Q: Which surface of the target does this binder cover?

A: A largely hydrophobic patch of serine acetyltransferase, formed by two helical stretches and the loop between them.

Q: Here is the target sequence: MSLMNKSVFLMTKLYSKNVPFVPRFMQQLNRLIFATDIPRSVQIGQGTKFAHSGLGCVIHEKAVIGKNCKLLQNVTVGGRGKHGTPVIGDNVLIGANATIAGGIKVGNNATIGAMSLVIEDVPEGATVVGIPAKPIQTR

And here is the starting design, a 63-residue minibinder: SARMKRLVKMLRGATRLLKNHLDRKEAAEPNSKETLELKEFYAEMKDMLKFVEEMYAAEEAAN

Structure prediction before any mutation:
Amino acid sequence: MSLMNKSVFLMTKLYSKNVPFVPRFMQQLNRLIFATDIPRSVQIGQGTKFAHSGLGCVIHEKAVIGKNCKLLQNVTVGGRGKHGTPVIGDNVLIGANATIAGGIKVGNNATIGAMSLVIEDVPEGATVVGIPAKPIQTR
Amino acid sequence: SARMKRLVKMLRGATRLLKNHLDRKEAAEPNSKETLELKEFYAEMKDMLKFVEEMYAAEEAAN
Repeated sequence: MSLMNKSVFLMTKLYSKNVPFVPRFMQQLNRLIFATDIPRSVQIGQGTKFAHSGLGCVIHEKAVIGKNCKLLQNVTVGGRGKHGTPVIGDNVLIGANATIAGGIKVGNNATIGAMSLVIEDVPEGATVVGIPAKPIQTR
Repeated sequence: SARMKRLVKMLRGATRLLKNHLDRKEAAEPNSKETLELKEFYAEMKDMLKFVEEMYAAEEAAN
């Protein structure tokens, strides 16, 4: 597991235990060193990995990301005004430069194609692509 | 490099702050679940610091 991924997970663990200063400091370090914007309060499940040391990733502080996910570079997980923030399930693959926005649910085992704009729920096991993202059939 | 040296210095500072917090928590609540978890997290932080310090030392030796 890369240094960036180790740093992010330790940062969130320390935040969850109300350790003063250190999580905020680590968040600033991660932005300076890895060019990644992952806030200390984010919920990220065990086994989830940021490819390319999270380069260009921007994650909302209230986002929930499940276990064993893989996020490629330049992924945005963001709020959508009063529509809320995404809840992403387990074993989800999020392709490079994808944007997931709003109070939507991404089902377990989903695949989000590169460059996709996901603003609607994604069924479990589905593959979605495009702007806006739509399910495709994978045979 | 100056960037690597800065990273080491900043991570040492973060490690010291975490140690101070752990010491206060241990004095107040020795052997609590939270104190034991913080000891584990401190060990993880020390491992990261050691890894970064070794990278810096290797960089300096290569020059």

How is each replacement judged?

A: Against the incumbent, the best design so far, on which it is made. All structures and binding effects are computed rather than measured.

Q: What's the binding verdict on M45Y?

A: Unfavorable: weaker predicted binding. Met45, in the binder's second helix, rests against the target's Leu10 and Met26. With tyrosine, the binder has no reliable placement, perhaps because the rigid ring fits poorly there. The starting design remains the incumbent.

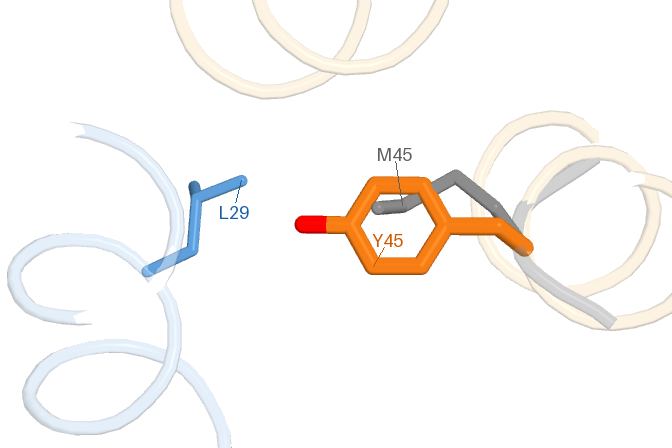
M45Y near target Leu29, with the old binder overlaid on the new pose, the old side chain gray, the new one orange and target residues blue. The close-ups each come from a single predicted structure, whose polar contacts are dashed; the discussion ignores those that don't recur across predictions.

Q: Is the E37N variant predicted to be the better binder?

A: No, predicted far worse. Glu37, in the binder's second helix, forms a salt bridge with target Lys17. Asparagine is shorter and neutral, so the missing charge pair may be why the variant cannot be placed with confidence.

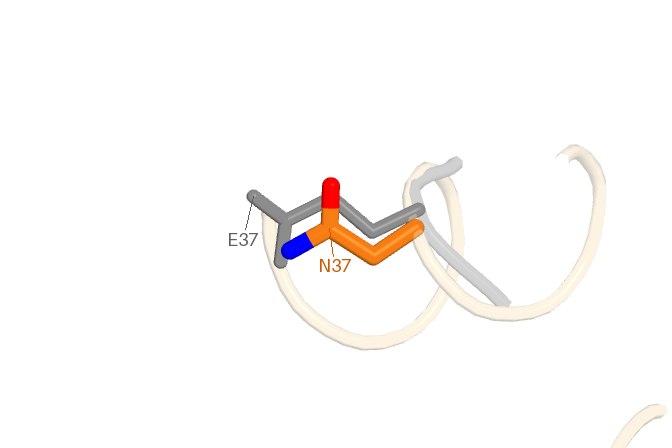
E37N, with the old binder overlaid on the new pose and no target residue close enough to draw.

Q: Is binding impaired by L38W?

A: Yes, severely, in the prediction. Leu38 on the binder's second helix only grazes target Lys17 and Val19, yet tryptophan leaves the docking uncertain. Possibly there is no room for so large a ring.

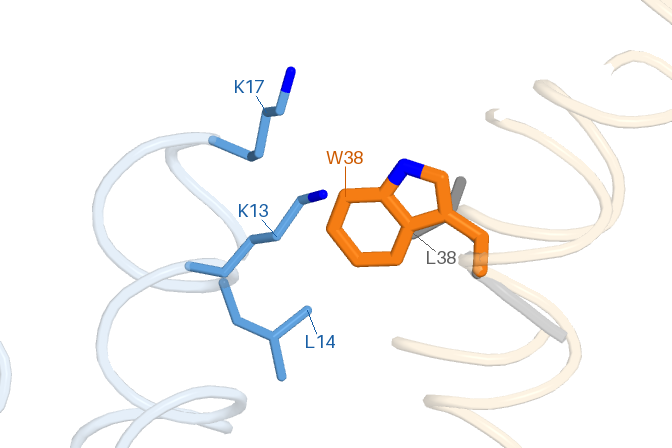
L38W near target Lys13, Leu14 and Lys17, with the old binder overlaid on the new pose.

Q: Is the E44D variant likely to gain or lose affinity?

A: Likely to lose a great deal. The binder's Glu44, also in the second helix, lies against target Leu10 and pairs with Lys13. Aspartate yields no dependable complex. It keeps the charge but is one carbon shorter, which suggests that reach matters.

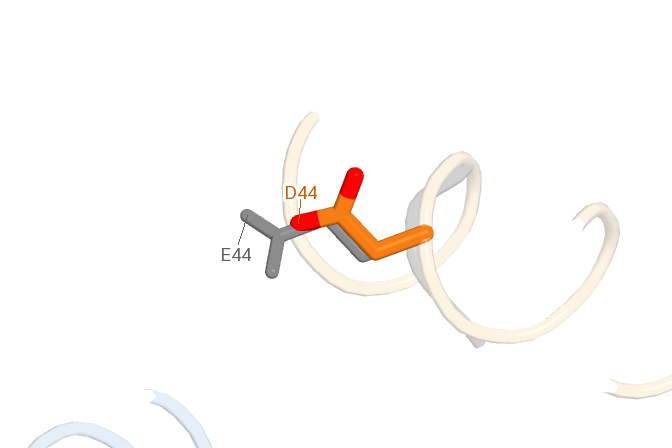
E44D, with the old binder overlaid on the new pose and no target residue within drawing range.

Q: Does binding survive A14I intact?

A: Yes, and it is predicted to improve greatly. Ala14, in the binder's first helix, touches target Phe25; isoleucine reaches Met26 as well, probably filling hydrophobic space that alanine leaves empty. Target Phe25 also gains contact with binder Leu17 while losing binder Met10. The A14I variant becomes the incumbent.

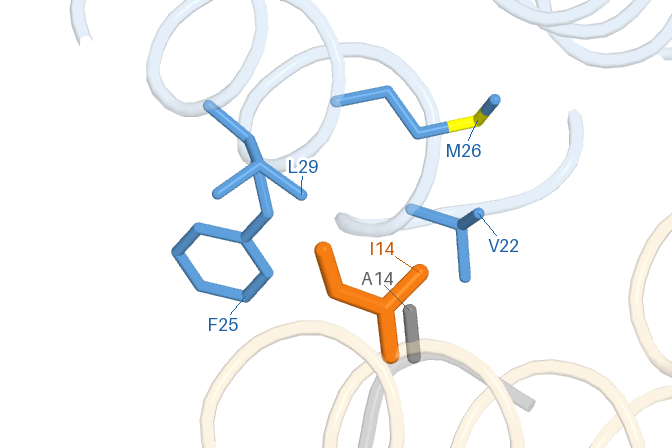
A14I among target Val22, Phe25, Met26 and Leu29.

Q: What's the verdict on L17K?

A: Unfavorable: much weaker predicted binding. Leu17, in the binder's first helix, leans on target Phe25, and with lysine no convincing arrangement emerges. A charged side chain is presumably a poor substitute for leucine on this nonpolar patch.

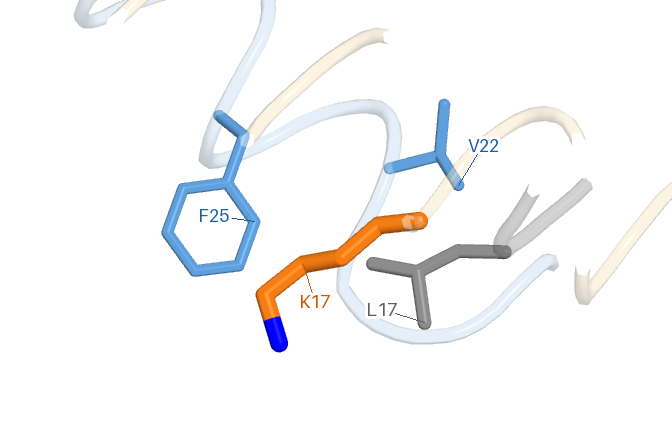
L17K beside target Val22 and Phe25.

Q: Is the V52L variant predicted to bind better?

A: No, far worse. Val52, in the binder's second helix, only brushes target Leu3 in the incumbent, but leucine leaves the binder's placement in doubt. So light a contact does not explain so large a loss.

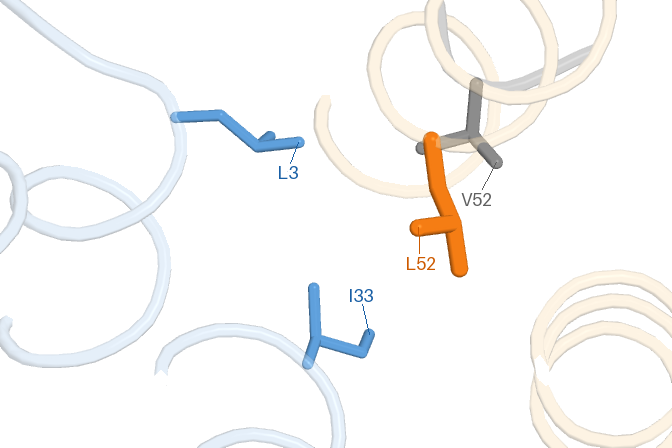
V52L with target Leu3 and Ile33.

Q: Does M45I impair binding?

A: Yes, modelled binding is badly impaired. The binder's Met45 reaches target Leu10 and Met26, whereas isoleucine gives no trustworthy complex. Both are hydrophobic, so the trouble may be shape: isoleucine branches right beside the backbone.

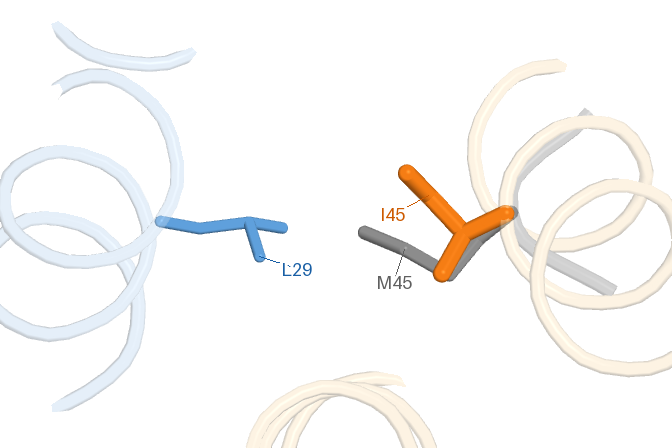
M45I near target Leu29, with the old binder overlaid on the new pose.

Q: Should E37R gain or lose affinity for the target?

A: It is expected to lose heavily. Arginine puts a positive charge where the binder's Glu37 pairs with target Lys17, and the docking becomes unreliable. Together with the asparagine result, this suggests that the position needs its negative charge.

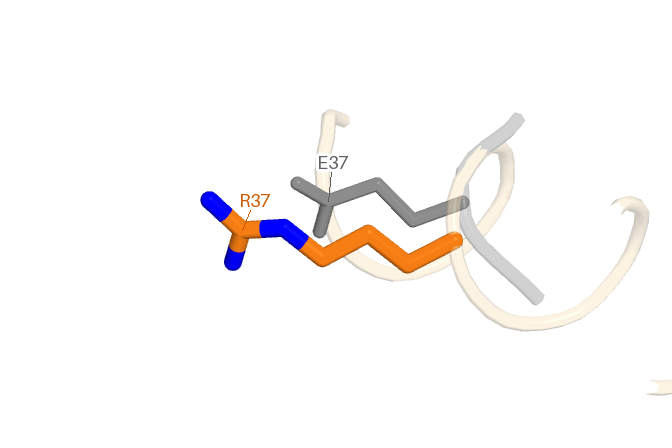
E37R, with the old binder overlaid on the new pose and no target residue near enough to show.

Q: Does binding come through E44P intact?

A: No, it weakens sharply in the prediction, with no settled placement. Proline cannot reproduce the salt bridge from binder Glu44 to target Lys13, and is unlikely to cover target Leu10 as well. Lacking a backbone amide hydrogen, it may also disrupt the second helix.

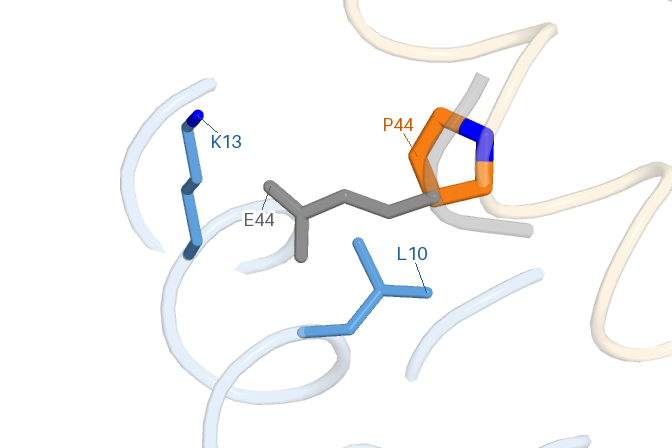
E44P beside target Leu10 and Lys13.

Q: What's the binding verdict on I14F?

A: Unfavorable: far weaker computed binding. The binder's Ile14 nestles against target Phe25 and Met26, while phenylalanine leaves the fit unresolved. The site appears to select by size, with alanine too small and an aromatic ring too bulky.

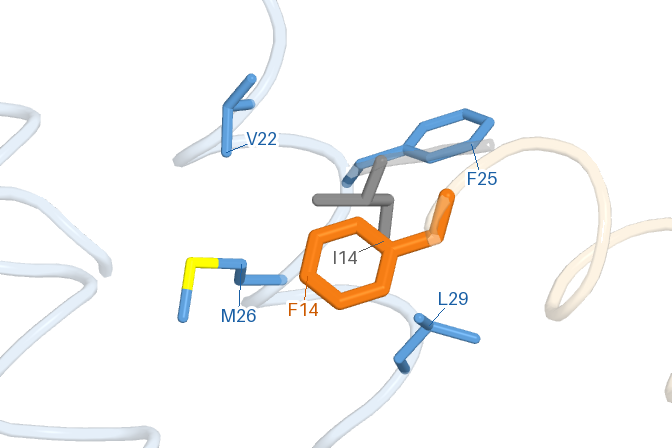
I14F among target Val22, Phe25, Met26 and Leu29.

Q: Is the F41D variant predicted to be the better binder?

A: Yes, predicted better. Phe41, in the binder's second helix, lies against target Leu10, Lys13, Leu14 and Lys17. Aspartate still touches both leucines and forms salt bridges with both lysines, which plausibly outweighs the loss of the ring. F41D joins A14I in the incumbent.

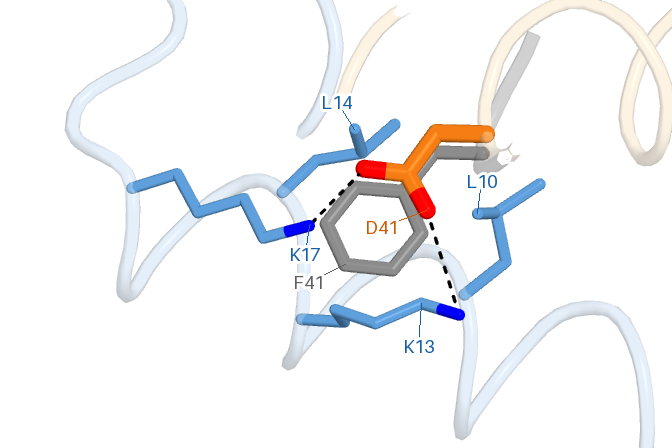
F41D with target Leu10, Lys13, Leu14 and Lys17.

Q: Is binding impaired by H21N?

A: Yes, it is predicted to be. His21, in the binder's first helix, meets Val19 and Pro20 in the target's loop. Asparagine meets the same residues, so the contacts alone do not account for the decline.

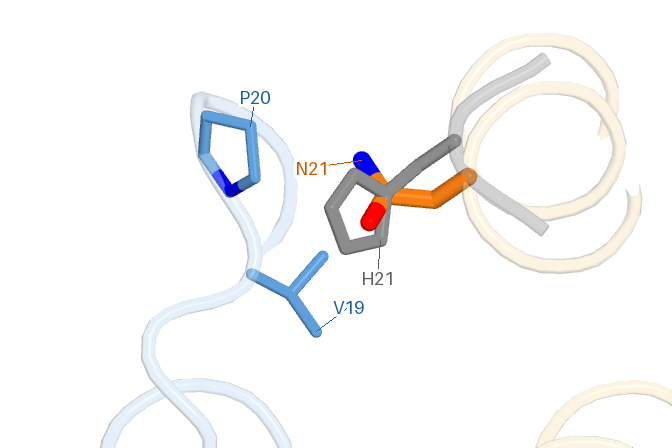
H21N beside target Val19 and Pro20.

Q: Is M48I likely to gain or lose affinity?

A: Likely neither; predicted affinity holds. At position 48 of the binder's second helix, methionine and isoleucine both contact target Leu3, Lys6 and Ser7, so either hydrophobic shape seems to serve. With no clear gain from this step, the incumbent keeps Met48.

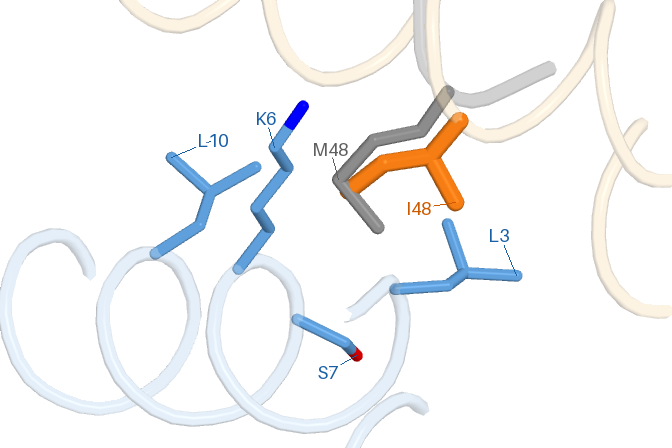
M48I with target Leu3, Lys6, Ser7 and Leu10.

Q: Does binding survive L7A intact?

A: Yes, and the prediction improves. Leu7, in the binder's first helix, touches target Leu29 and Ile33. Alanine keeps only Ile33, but binder Arg6 gains a contact with target Leu32. The smaller side chain may let this end of the helix settle more comfortably. L7A is carried forward with A14I and F41D.

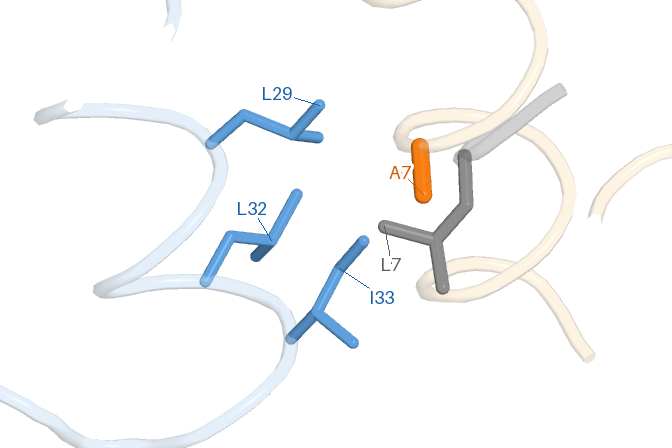
L7A near target Leu29, Leu32 and Ile33.

Q: What's the verdict on M45Q?

A: Unfavorable: weaker modelled binding. Where the binder's Met45 sits against target Leu10 and Met26, glutamine only skims them, although binder Met48 picks up target Lys6. Glutamine is about as long as methionine, so its polar tip is the likely mismatch.

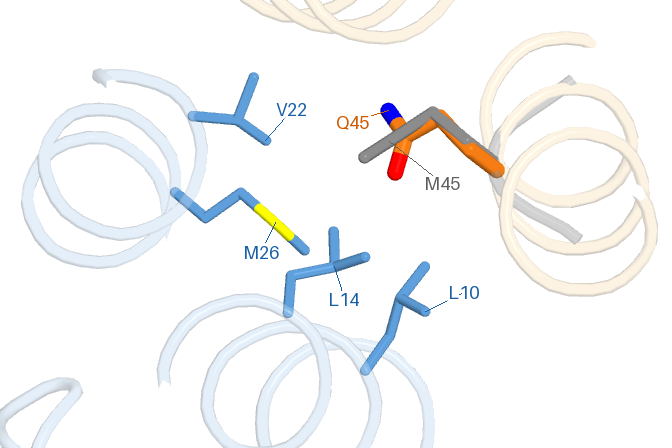
M45Q among target Leu10, Leu14, Val22 and Met26.

Q: Is the L18G variant predicted to bind better?

A: No, far worse. Leu18, in the binder's first helix, covers target Leu14; glycine loses that contact and scarcely reaches target Val22. A hydrogen bond gained between binder Arg3 and the backbone of target Leu32 does not compensate. Glycine probably leaves a gap and may loosen the helix.

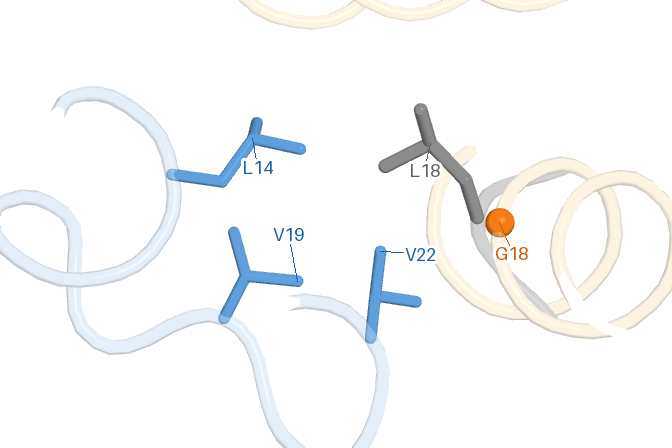
L18G near target Leu14, Val19 and Val22.

Q: Does M45L impair binding?

A: No, predicted binding is preserved. Leucine at binder position 45 keeps the contact with target Leu10, though not Met26. Set beside tyrosine, isoleucine and glutamine, it suggests a preference for a nonpolar side chain without a ring or a branch next to the backbone. The incumbent retains Met45.

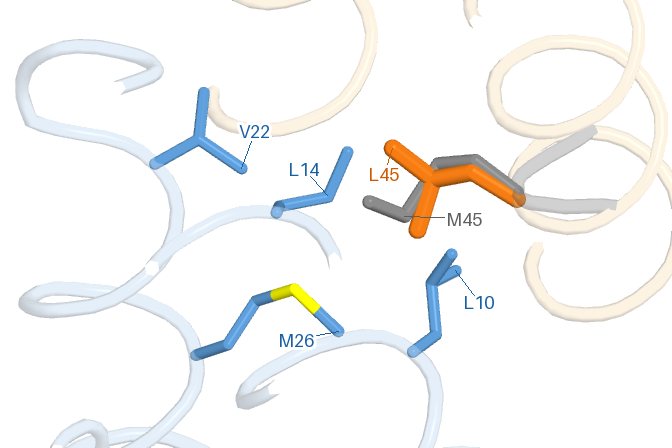
M45L among target Leu10, Leu14, Val22 and Met26.

Q: Is R6K likely to gain or lose affinity?

A: Neither; affinity is expected to hold. Arg6, in the binder's first helix, rests on target Leu32, and lysine does too, probably because both offer a long hydrocarbon stem. This step leaves the incumbent unchanged.

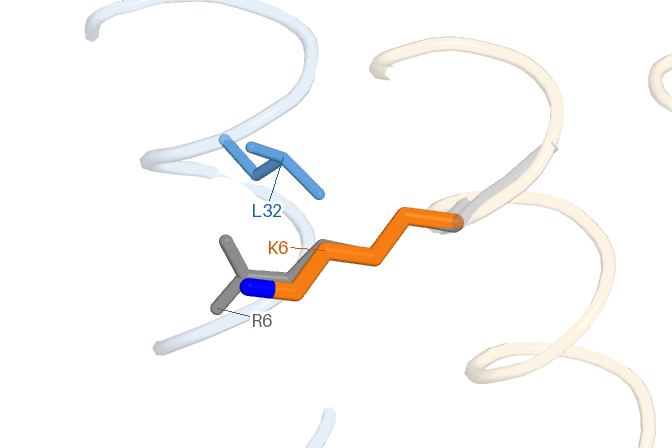
R6K beside target Leu32.

Q: Which design comes out best overall?

A: The one carrying L7A, A14I and F41D, which has a confidently modelled interface and is predicted to bind far better than the start.

Its sequence is: SARMKRAVKMLRGITRLLKNHLDRKEAAEPNSKETLELKEDYAEMKDMLKFVEEMYAAEEAAN

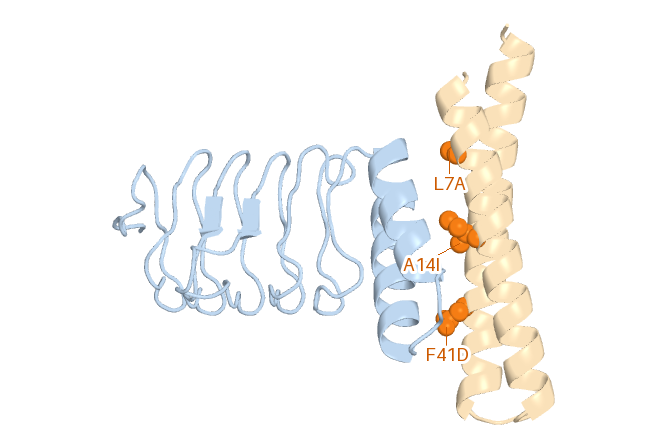
The whole final complex, with the target pale blue, the binder pale orange and the side chains changed by L7A, A14I and F41D as orange spheres.

Q: What does this target want from a binder?

A: The predictions favor a closely fitted hydrophobic face bordered by acidic residues. On the binder's first helix, that means a medium-sized side chain such as Ile14 against target Phe25, Met26 and Leu29, with binder Leu17 on target Phe25 and binder Leu18 on target Leu14. Alanine is preferred to leucine at binder position 7, and histidine to asparagine at 21, facing the target's loop.

On the second helix, they favor Glu37, Asp41 and Glu44 opposite the target's Lys13 and Lys17. Binder position 45 takes methionine or leucine against target Leu10. There is also some freedom at binder position 48, methionine or isoleucine, and back at position 6, arginine or lysine.

In the binder, the predictions argue against aromatic bulk at 14, 38 or 45, and against enlarging Val52 to leucine. They also disfavor lysine at 17, glycine at 18, isoleucine or glutamine at 45, removing or reversing the charge at 37, and exchanging Glu44 for the shorter aspartate or for proline.